The target is a helix-turn-helix transcriptional regulator from Bacteroidota, possibly a single domain of the full protein, and the binder is a 63-residue miniprotein.

Target sequence: MKLNNPDLKNDKKQTTSGKKESCTKIIQPVQDALYVLSGKWKLPIIISLTYGNKRFSQMAREIPKITDRMLAKELRELEINQLVKRKVYDSIPVMVEYSLTEYGKTLNPAIDELYKWGVQHRKKIIGKD

Starting binder: MKRKVKYTKAELRELLEAAKPGYITEEQREKIEKAIEESPDDTVEVDDILRDIIGNMAIGLDQ

Co-folded model of the target and the binder:
């Protein structure tokens, strides 16, 4: 019954260089994407702007449970990361619109695939119709 | 849309003091200051127009 050290004979050579490089090559870009998409509010804001340019109050009303403080914070982060841009119209009264940048729009296919998976996942987990 | 958002006067004054050039015009500043003066208590109920101004000021704060 001496099975306490069969694991010492496990060859770790195969797991060190080649496979680690392959796994890391995929993990890092996915983690970079998750940084942009993670959190409660960044995706809802991006999705809202996919449907058109919006004023601050419009987004605040569309996104359930978001506070004005949080919306401002998230918009600032999205603007710093060049996903969202702000345009000031010199109208009366002055109007500010937010929109996705061209770079921000490149997230659309990824969001669409996430949506499709989310629909399937929701049916499986909620067990509902 | 029936529910208005409230800010304290202290919050609004702090935002006005910190607002960066280009994130608020003098007209917008005056509109907020008037709302502060006209409110009977320590808070200001804001409509969408003021909410847009306040939100834009808050976004400009990169501290």
């Amino acid at each position: 019954m001496k099975l306490n050290n069969p694991d010492l004979k496990n060859d770790k050579k195969q797991t060190t260089s080649g496979k680690k490089e392959s796994c890391t090559k995929i993990i890092q870009p996915v983690q970079d994407a998750l940084y942009v998409l993670s959190g409660k509010w960044k995706l809802p804001i991006i999705i809202s702007l996919t449907y058109g340019n919006k004023r601050f109050s419009q987004m605040a009303r569309e996104i359930p449970k978001i506070t004005d403080r949080m919306l401002a914070k998230e918009l600032r982060e999205l603007e710093i990361n060049q996903l969202v841009k702000r345009k000031v119209y010199d109208s009366i009264p002055v109007m500010v619109e937010y929109s996705l940048t061209e770079y921000g729009k490149t997230l659309n296919p990824a969001i669409d695939e996430l949506y499709k998976w989310g629909v399937q996942h929701r049916k499986k987990i909620i067990g509902k119709d | 849309m029936k529910r208005k958002v409230k800010y304290t006067k202290a919050e609004l004054r702090e935002l006005l003091e910190a607002a960066k050039p280009g994130y608020i015009t003098e007209e917008q500043r005056e509109k907020i200051e008037k709302a502060i003066e006209e409110s009977p208590d320590d808070t200001v109920e804001v409509d969408d127009i003021l909410r847009d101004i306040i939100g834009n000021m808050a976004i400009g704060l990169d501290q």

The target site combines helical residues (Phe56, Ser57, Ala60, Arg61, Asp68, Ala72, Leu75, Arg76, Glu79), strand residues (Arg86, Val96, Tyr98) and the loop residues Arg55 and Val94. It mixes nonpolar surface with charged groups, many of them arginines. The binder approaches mainly with its third helix.

All structures here are predicted, and every verdict on binding is computed from their interfaces rather than measured. Each trial modifies the incumbent, the best design so far, and is compared with it.

The first trial combines Q28E in the binder's second helix with G55F in its third, and it ranks lower. Binder Gln28 originally grazes target Val94, while Gly55 lies lightly against target Phe56 and Ala72. The variant has no reliable pose, so there are no new contacts to read. A phenyl ring may not fit where glycine sits, but the added charge could also contribute.

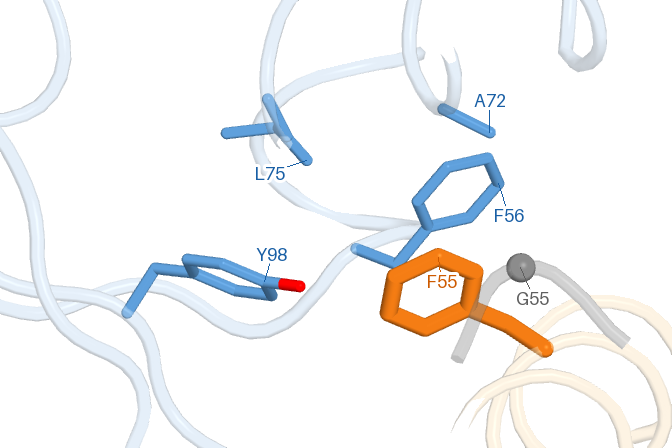
G55F is shown with target Phe56, Ala72, Leu75 and Tyr98, with the old side chain gray, the new one orange and target residues blue, as in all close-ups. Throughout, dashed lines are the polar contacts of just the one model drawn; a bond that most other predictions lack is treated as absent in the text.

Y23W together with N56I is predicted to impair binding severely. The binder's loop residue Tyr23 rests on target Arg86, and Asn56, in the third helix, hydrogen bonds to target Arg86 and Tyr98 while touching Val96. Isoleucine cannot make those side-chain bonds, and tryptophan needs more room than tyrosine. Either could explain why the prediction no longer places the binder with confidence.

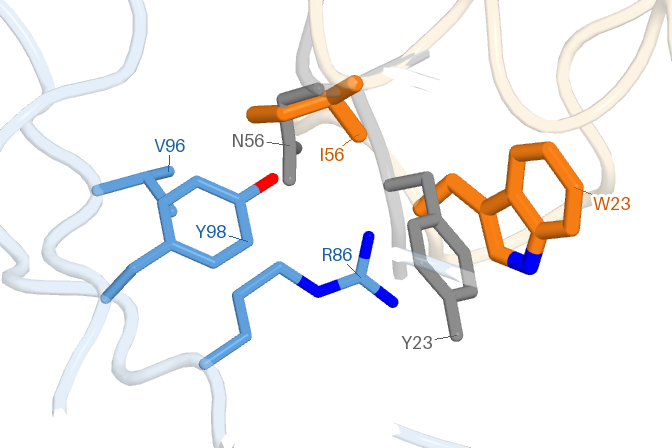
N56I and Y23W are shown with target Arg86, Val96 and Tyr98.

With L61V, in the loop after the binder's third helix, the modelled interface improves. Leu61 only brushes target Arg76, whereas Val61 hydrogen bonds to it through the main chain. Since the valine side chain cannot form such a bond, I infer that the shorter, branched residue lets the backbone settle more favorably. L61V is carried forward.

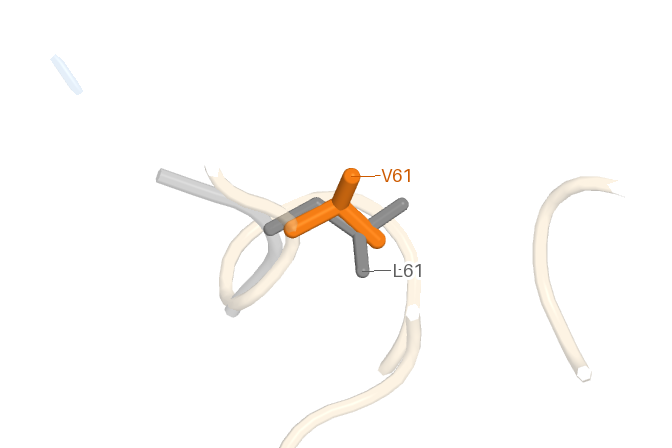
L61V is shown with no target residue near enough to draw.

K31L, in the second helix, is predicted to be neutral. Neither lysine nor leucine makes lasting contact with the target, which fits the indifference. Elsewhere, binder Asp62 loses its salt bridge to target Arg76 at no evident cost. The incumbent stays.

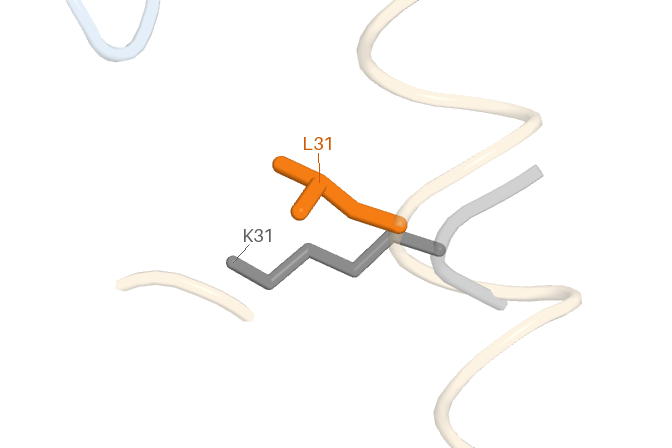
K31L is shown with no target residue within drawing range.

The next trial makes G55A alone, and the modelled interface deteriorates sharply. The new methyl group packs against target Phe56, and binder Gln28 and Ile59 pick up contacts with target Pro93 and Arg86, respectively. However, binder Tyr23 leaves Arg86, and Asn56 loses its hydrogen bonds to target Arg86 and Tyr98. Even a methyl seems enough to shift the helix from its seat. That reading also fits the earlier phenylalanine variant, and suggests that glycine allows an especially close approach.

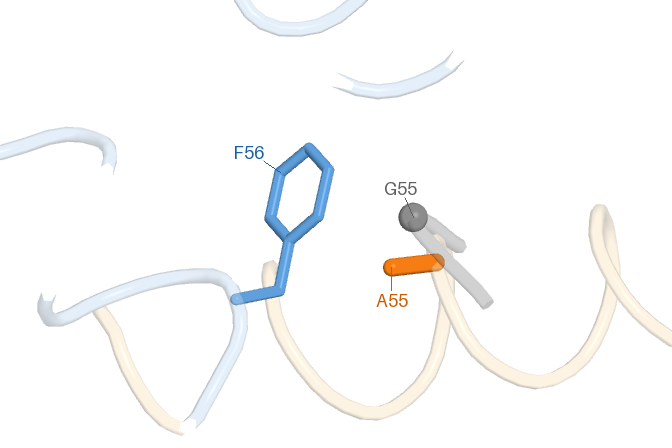
G55A is shown beside target Phe56.

E11W, in the first helix, ranks level with the incumbent. Binder Glu11 forms a salt bridge with target Arg69 in the starting model, but by now hardly reaches it. Tryptophan does pack against that arginine, as aromatic rings often do, yet the added contact brings no predicted gain and is not kept.

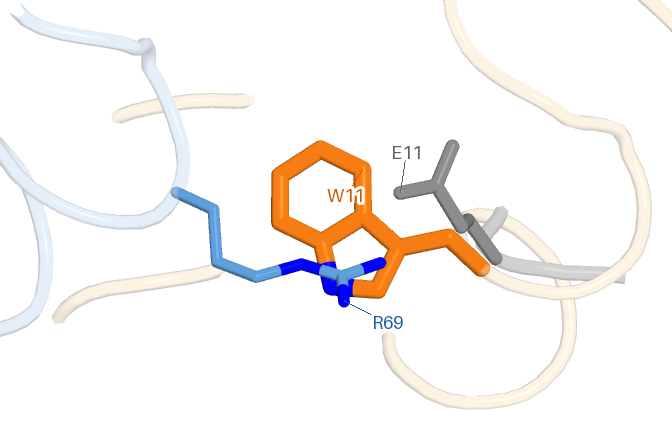
E11W is shown beside target Arg69.

R51V comes out far behind in the prediction. Arg51, in the binder's third helix, packs against target Ser57 and Asp68 and forms a salt bridge with the aspartate, though it also lies near the like-charged target Arg61. Valine removes that possible repulsion, but has neither the reach nor the charge to engage Asp68, and no dependable pose emerges. The arginine apparently contributes much more than it costs.

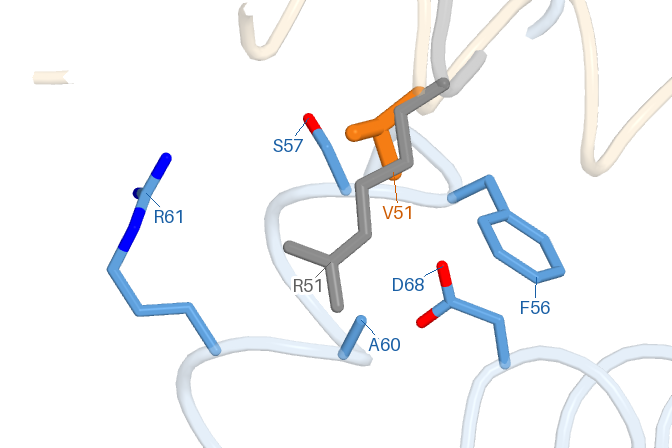
R51V is shown with target Phe56, Ser57, Ala60, Arg61 and Asp68.

Pairing Y23Q with R51Y is predicted to be strongly deleterious. Glutamine removes the binder ring that lies on target Arg86, and tyrosine offers bulk and a hydroxyl at position 51 but no positive charge for target Asp68. The docking is again uncertain. Losing Arg51 could be sufficient, given the valine result, so this says little about Tyr23 itself.

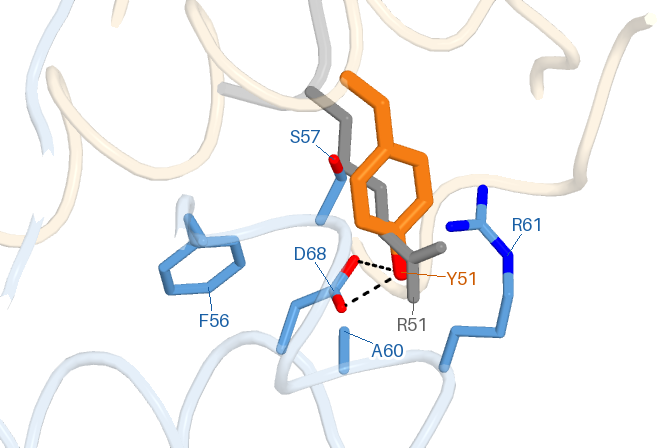
R51Y is shown with target Phe56, Ser57, Ala60, Arg61 and Asp68.

I49D, also in the third helix, is predicted to improve binding. Binder Ile49 has no persistent partner, while the aspartate forms a salt bridge with target Arg55. Adding an acid beside this arginine-rich surface plausibly accounts for the gain. It comes despite binder Asn56 losing its hydrogen bond to target Arg86 and binder Lys20 moving near the like-charged target Arg76. The incumbent now carries L61V and I49D.

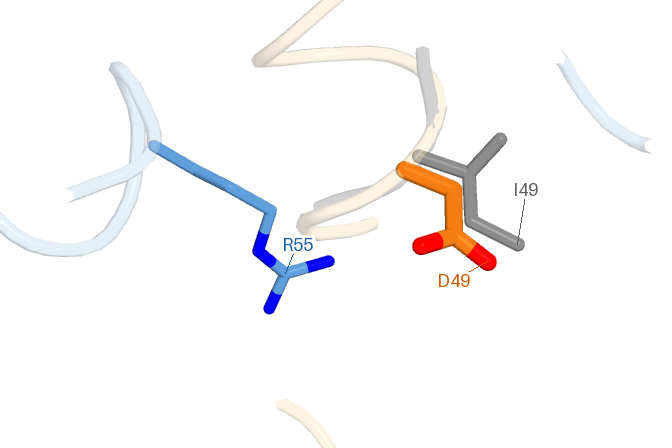
I49D is shown beside target Arg55.

With R51S, the design ranks far lower. The binder gives up the arginine's packing on target Ser57 and Asp68, along with the salt bridge, and cannot be placed reliably. Serine is polar but short and uncharged. Taken with valine and tyrosine, it suggests that this position needs a long, positive side chain to meet Asp68.

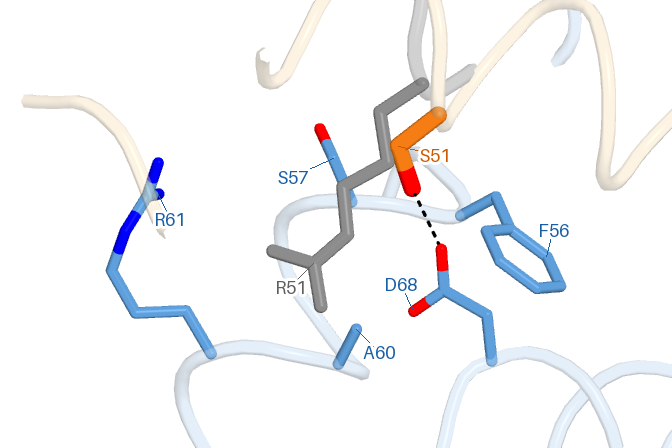
R51S is shown with target Phe56, Ser57, Ala60, Arg61 and Asp68.

The charge reversal E11R leaves the prediction essentially unchanged. Binder Glu11 has no stable contact in this incumbent, and the arginine lands near target Arg69, a like charge. Binder Arg51 also nears target Arg61, and the bridge from Asp49 to target Arg55 disappears. Meanwhile, binder Asn56 regains its bond to target Arg86, and Lys20 leaves target Arg76. These shifts may offset one another, and the replacement is not retained.

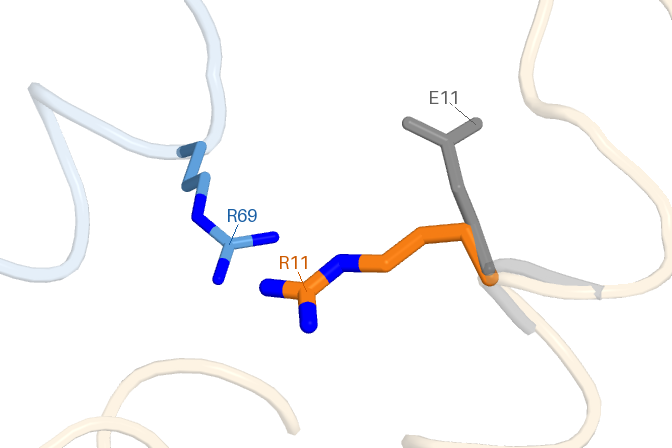
E11R is shown beside target Arg69.

Another reversal, D52K, is predicted to weaken binding drastically. Asp52, in the binder's third helix, packs and forms a salt bridge with target Arg55, and hydrogen bonds to Ser57 and to the backbone of Phe56 and Ser57. A short carboxylate is well suited to accepting bonds from backbone amides while pairing with an arginine. Lysine can do neither and brings a repelling charge, which probably explains the absence of a trustworthy pose.

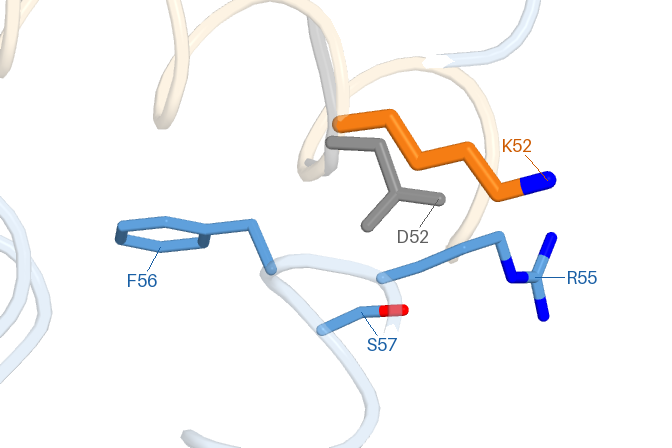
D52K, laid onto the earlier design's pose, is shown with target Arg55, Phe56 and Ser57.

When T25E is combined with D48L, the modelled interface deteriorates markedly. In a binder loop, Glu25 packs on target Val94, which threonine only skims. In the third helix, Leu48 keeps the aspartate's contact with target Ser57 but trades the salt bridge to Arg61 for plain packing. Binder Tyr7 also stops packing on target Asp68. A backbone hydrogen bond from binder Gly22 to target Arg86 and extra packing by binder Asp52 and Ile59 do not compensate. I suspect the lost bridge, though an acid against nonpolar Val94 could also hurt.

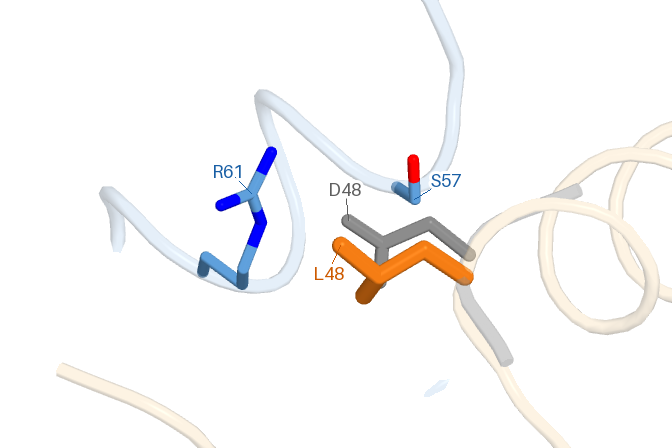
D48L is shown with target Ser57 and Arg61.

E11Q with Q28Y comes out behind in the prediction. Binder position 11 stays clear of the target, Tyr28 packs against target Val94 more fully than glutamine does, and binder Asn56 recovers its bond to target Arg86. These contacts do not explain the decline. The earlier tolerance at position 11 casts suspicion on the tyrosine, but this trial does not isolate it.

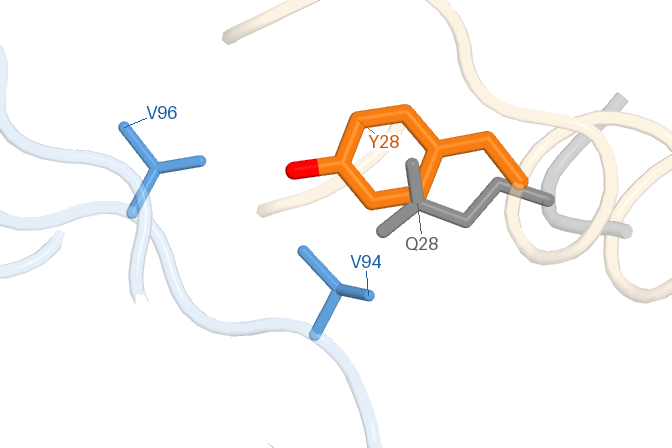
Q28Y is shown with target Val94 and Val96.

The pair I59K and D62L is predicted to be highly deleterious. Ile59, in the binder's third helix, sits against target Ala72, Leu75, Arg76 and Tyr98, and Asp62, in the following loop, forms a salt bridge with Arg76. The variant yields no convincing pose. Lysine would put a positive charge on a largely nonpolar patch beside an arginine, while leucine removes the bridge. The former seems the likelier cause, since that bridge lapses harmlessly with K31L.

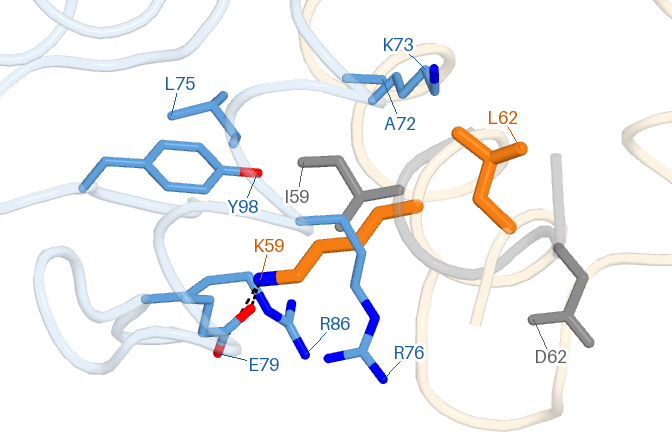
I59K and D62L are shown with target Ala72, Lys73, Leu75, Arg76, Glu79, Arg86 and Tyr98.

V5L, in the binder's first strand, ranks lower. Valine and leucine both make only glancing contact with target Asp68, and the other visible change, binder Lys20 moving away from target Arg76, should if anything help. The contacts offer no explanation, although leucine's weaker preference for strands might matter.

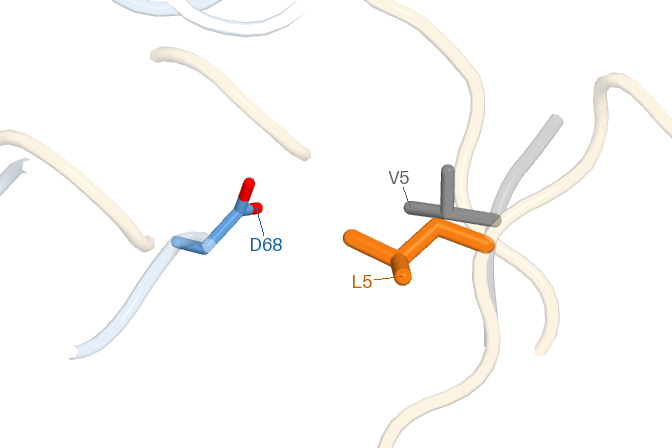
V5L is shown beside target Asp68.

I59V together with D62P comes out ahead in the prediction. Binder Val59 keeps the packing on target Ala72, Leu75 and Arg76, gives up Tyr98, and adds a main-chain hydrogen bond to Arg76. Pro62 only grazes that arginine, so the aspartate's salt bridge is gone. A smaller hydrophobic residue may let the helix end approach more closely, and proline may stiffen the loop, but neither replacement can be credited alone. Both are kept.

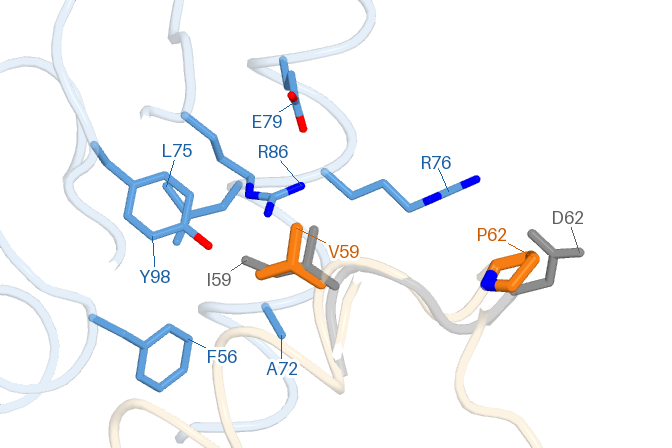
I59V and D62P are shown with target Phe56, Ala72, Leu75, Arg76, Glu79, Arg86 and Tyr98.

The best design overall therefore carries I49D, I59V, L61V and D62P. It ranks far higher than the start, and its interface is predicted with confidence.

Final binder: MKRKVKYTKAELRELLEAAKPGYITEEQREKIEKAIEESPDDTVEVDDDLRDIIGNMAVGVPQ

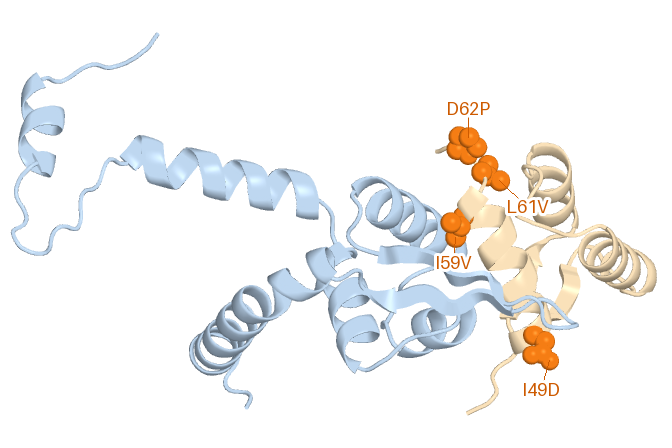
The final complex is shown with the target pale blue, the binder pale orange and the side chains that differ from the start as orange spheres.

For this target, the predictions favor a binder helix with precisely placed charges. The strongest evidence is for a long, positive Arg51 facing target Asp68, a short, acidic Asp52 engaging target Arg55 and Ser57, and glycine at binder position 55, next to target Phe56. An acid at position 49 is also favored, although its bridge to target Arg55 comes and goes and is not among the final model's main contacts.

Around that core, the models favor a compact hydrophobic residue at binder position 59 against target Ala72 and Leu75, followed by Val61 and Pro62. Target Arg76 appears well served by backbone hydrogen bonding, without needing a salt bridge. Binder Asp48 against target Arg61, Asn56 against Tyr98 and Tyr23 against Arg86 seem worth preserving, though each is altered only alongside another replacement. Binder Tyr7, never varied, also supports the contact with target Asp68.

The predictions argue against removing the charge at binder position 51, reversing it at 52, adding even a methyl at 55 and, less certainly, placing lysine at 59. Positions 11 and 31 tolerate the replacements tried, and extra packing at the edges of the site brings no predicted benefit in these trials.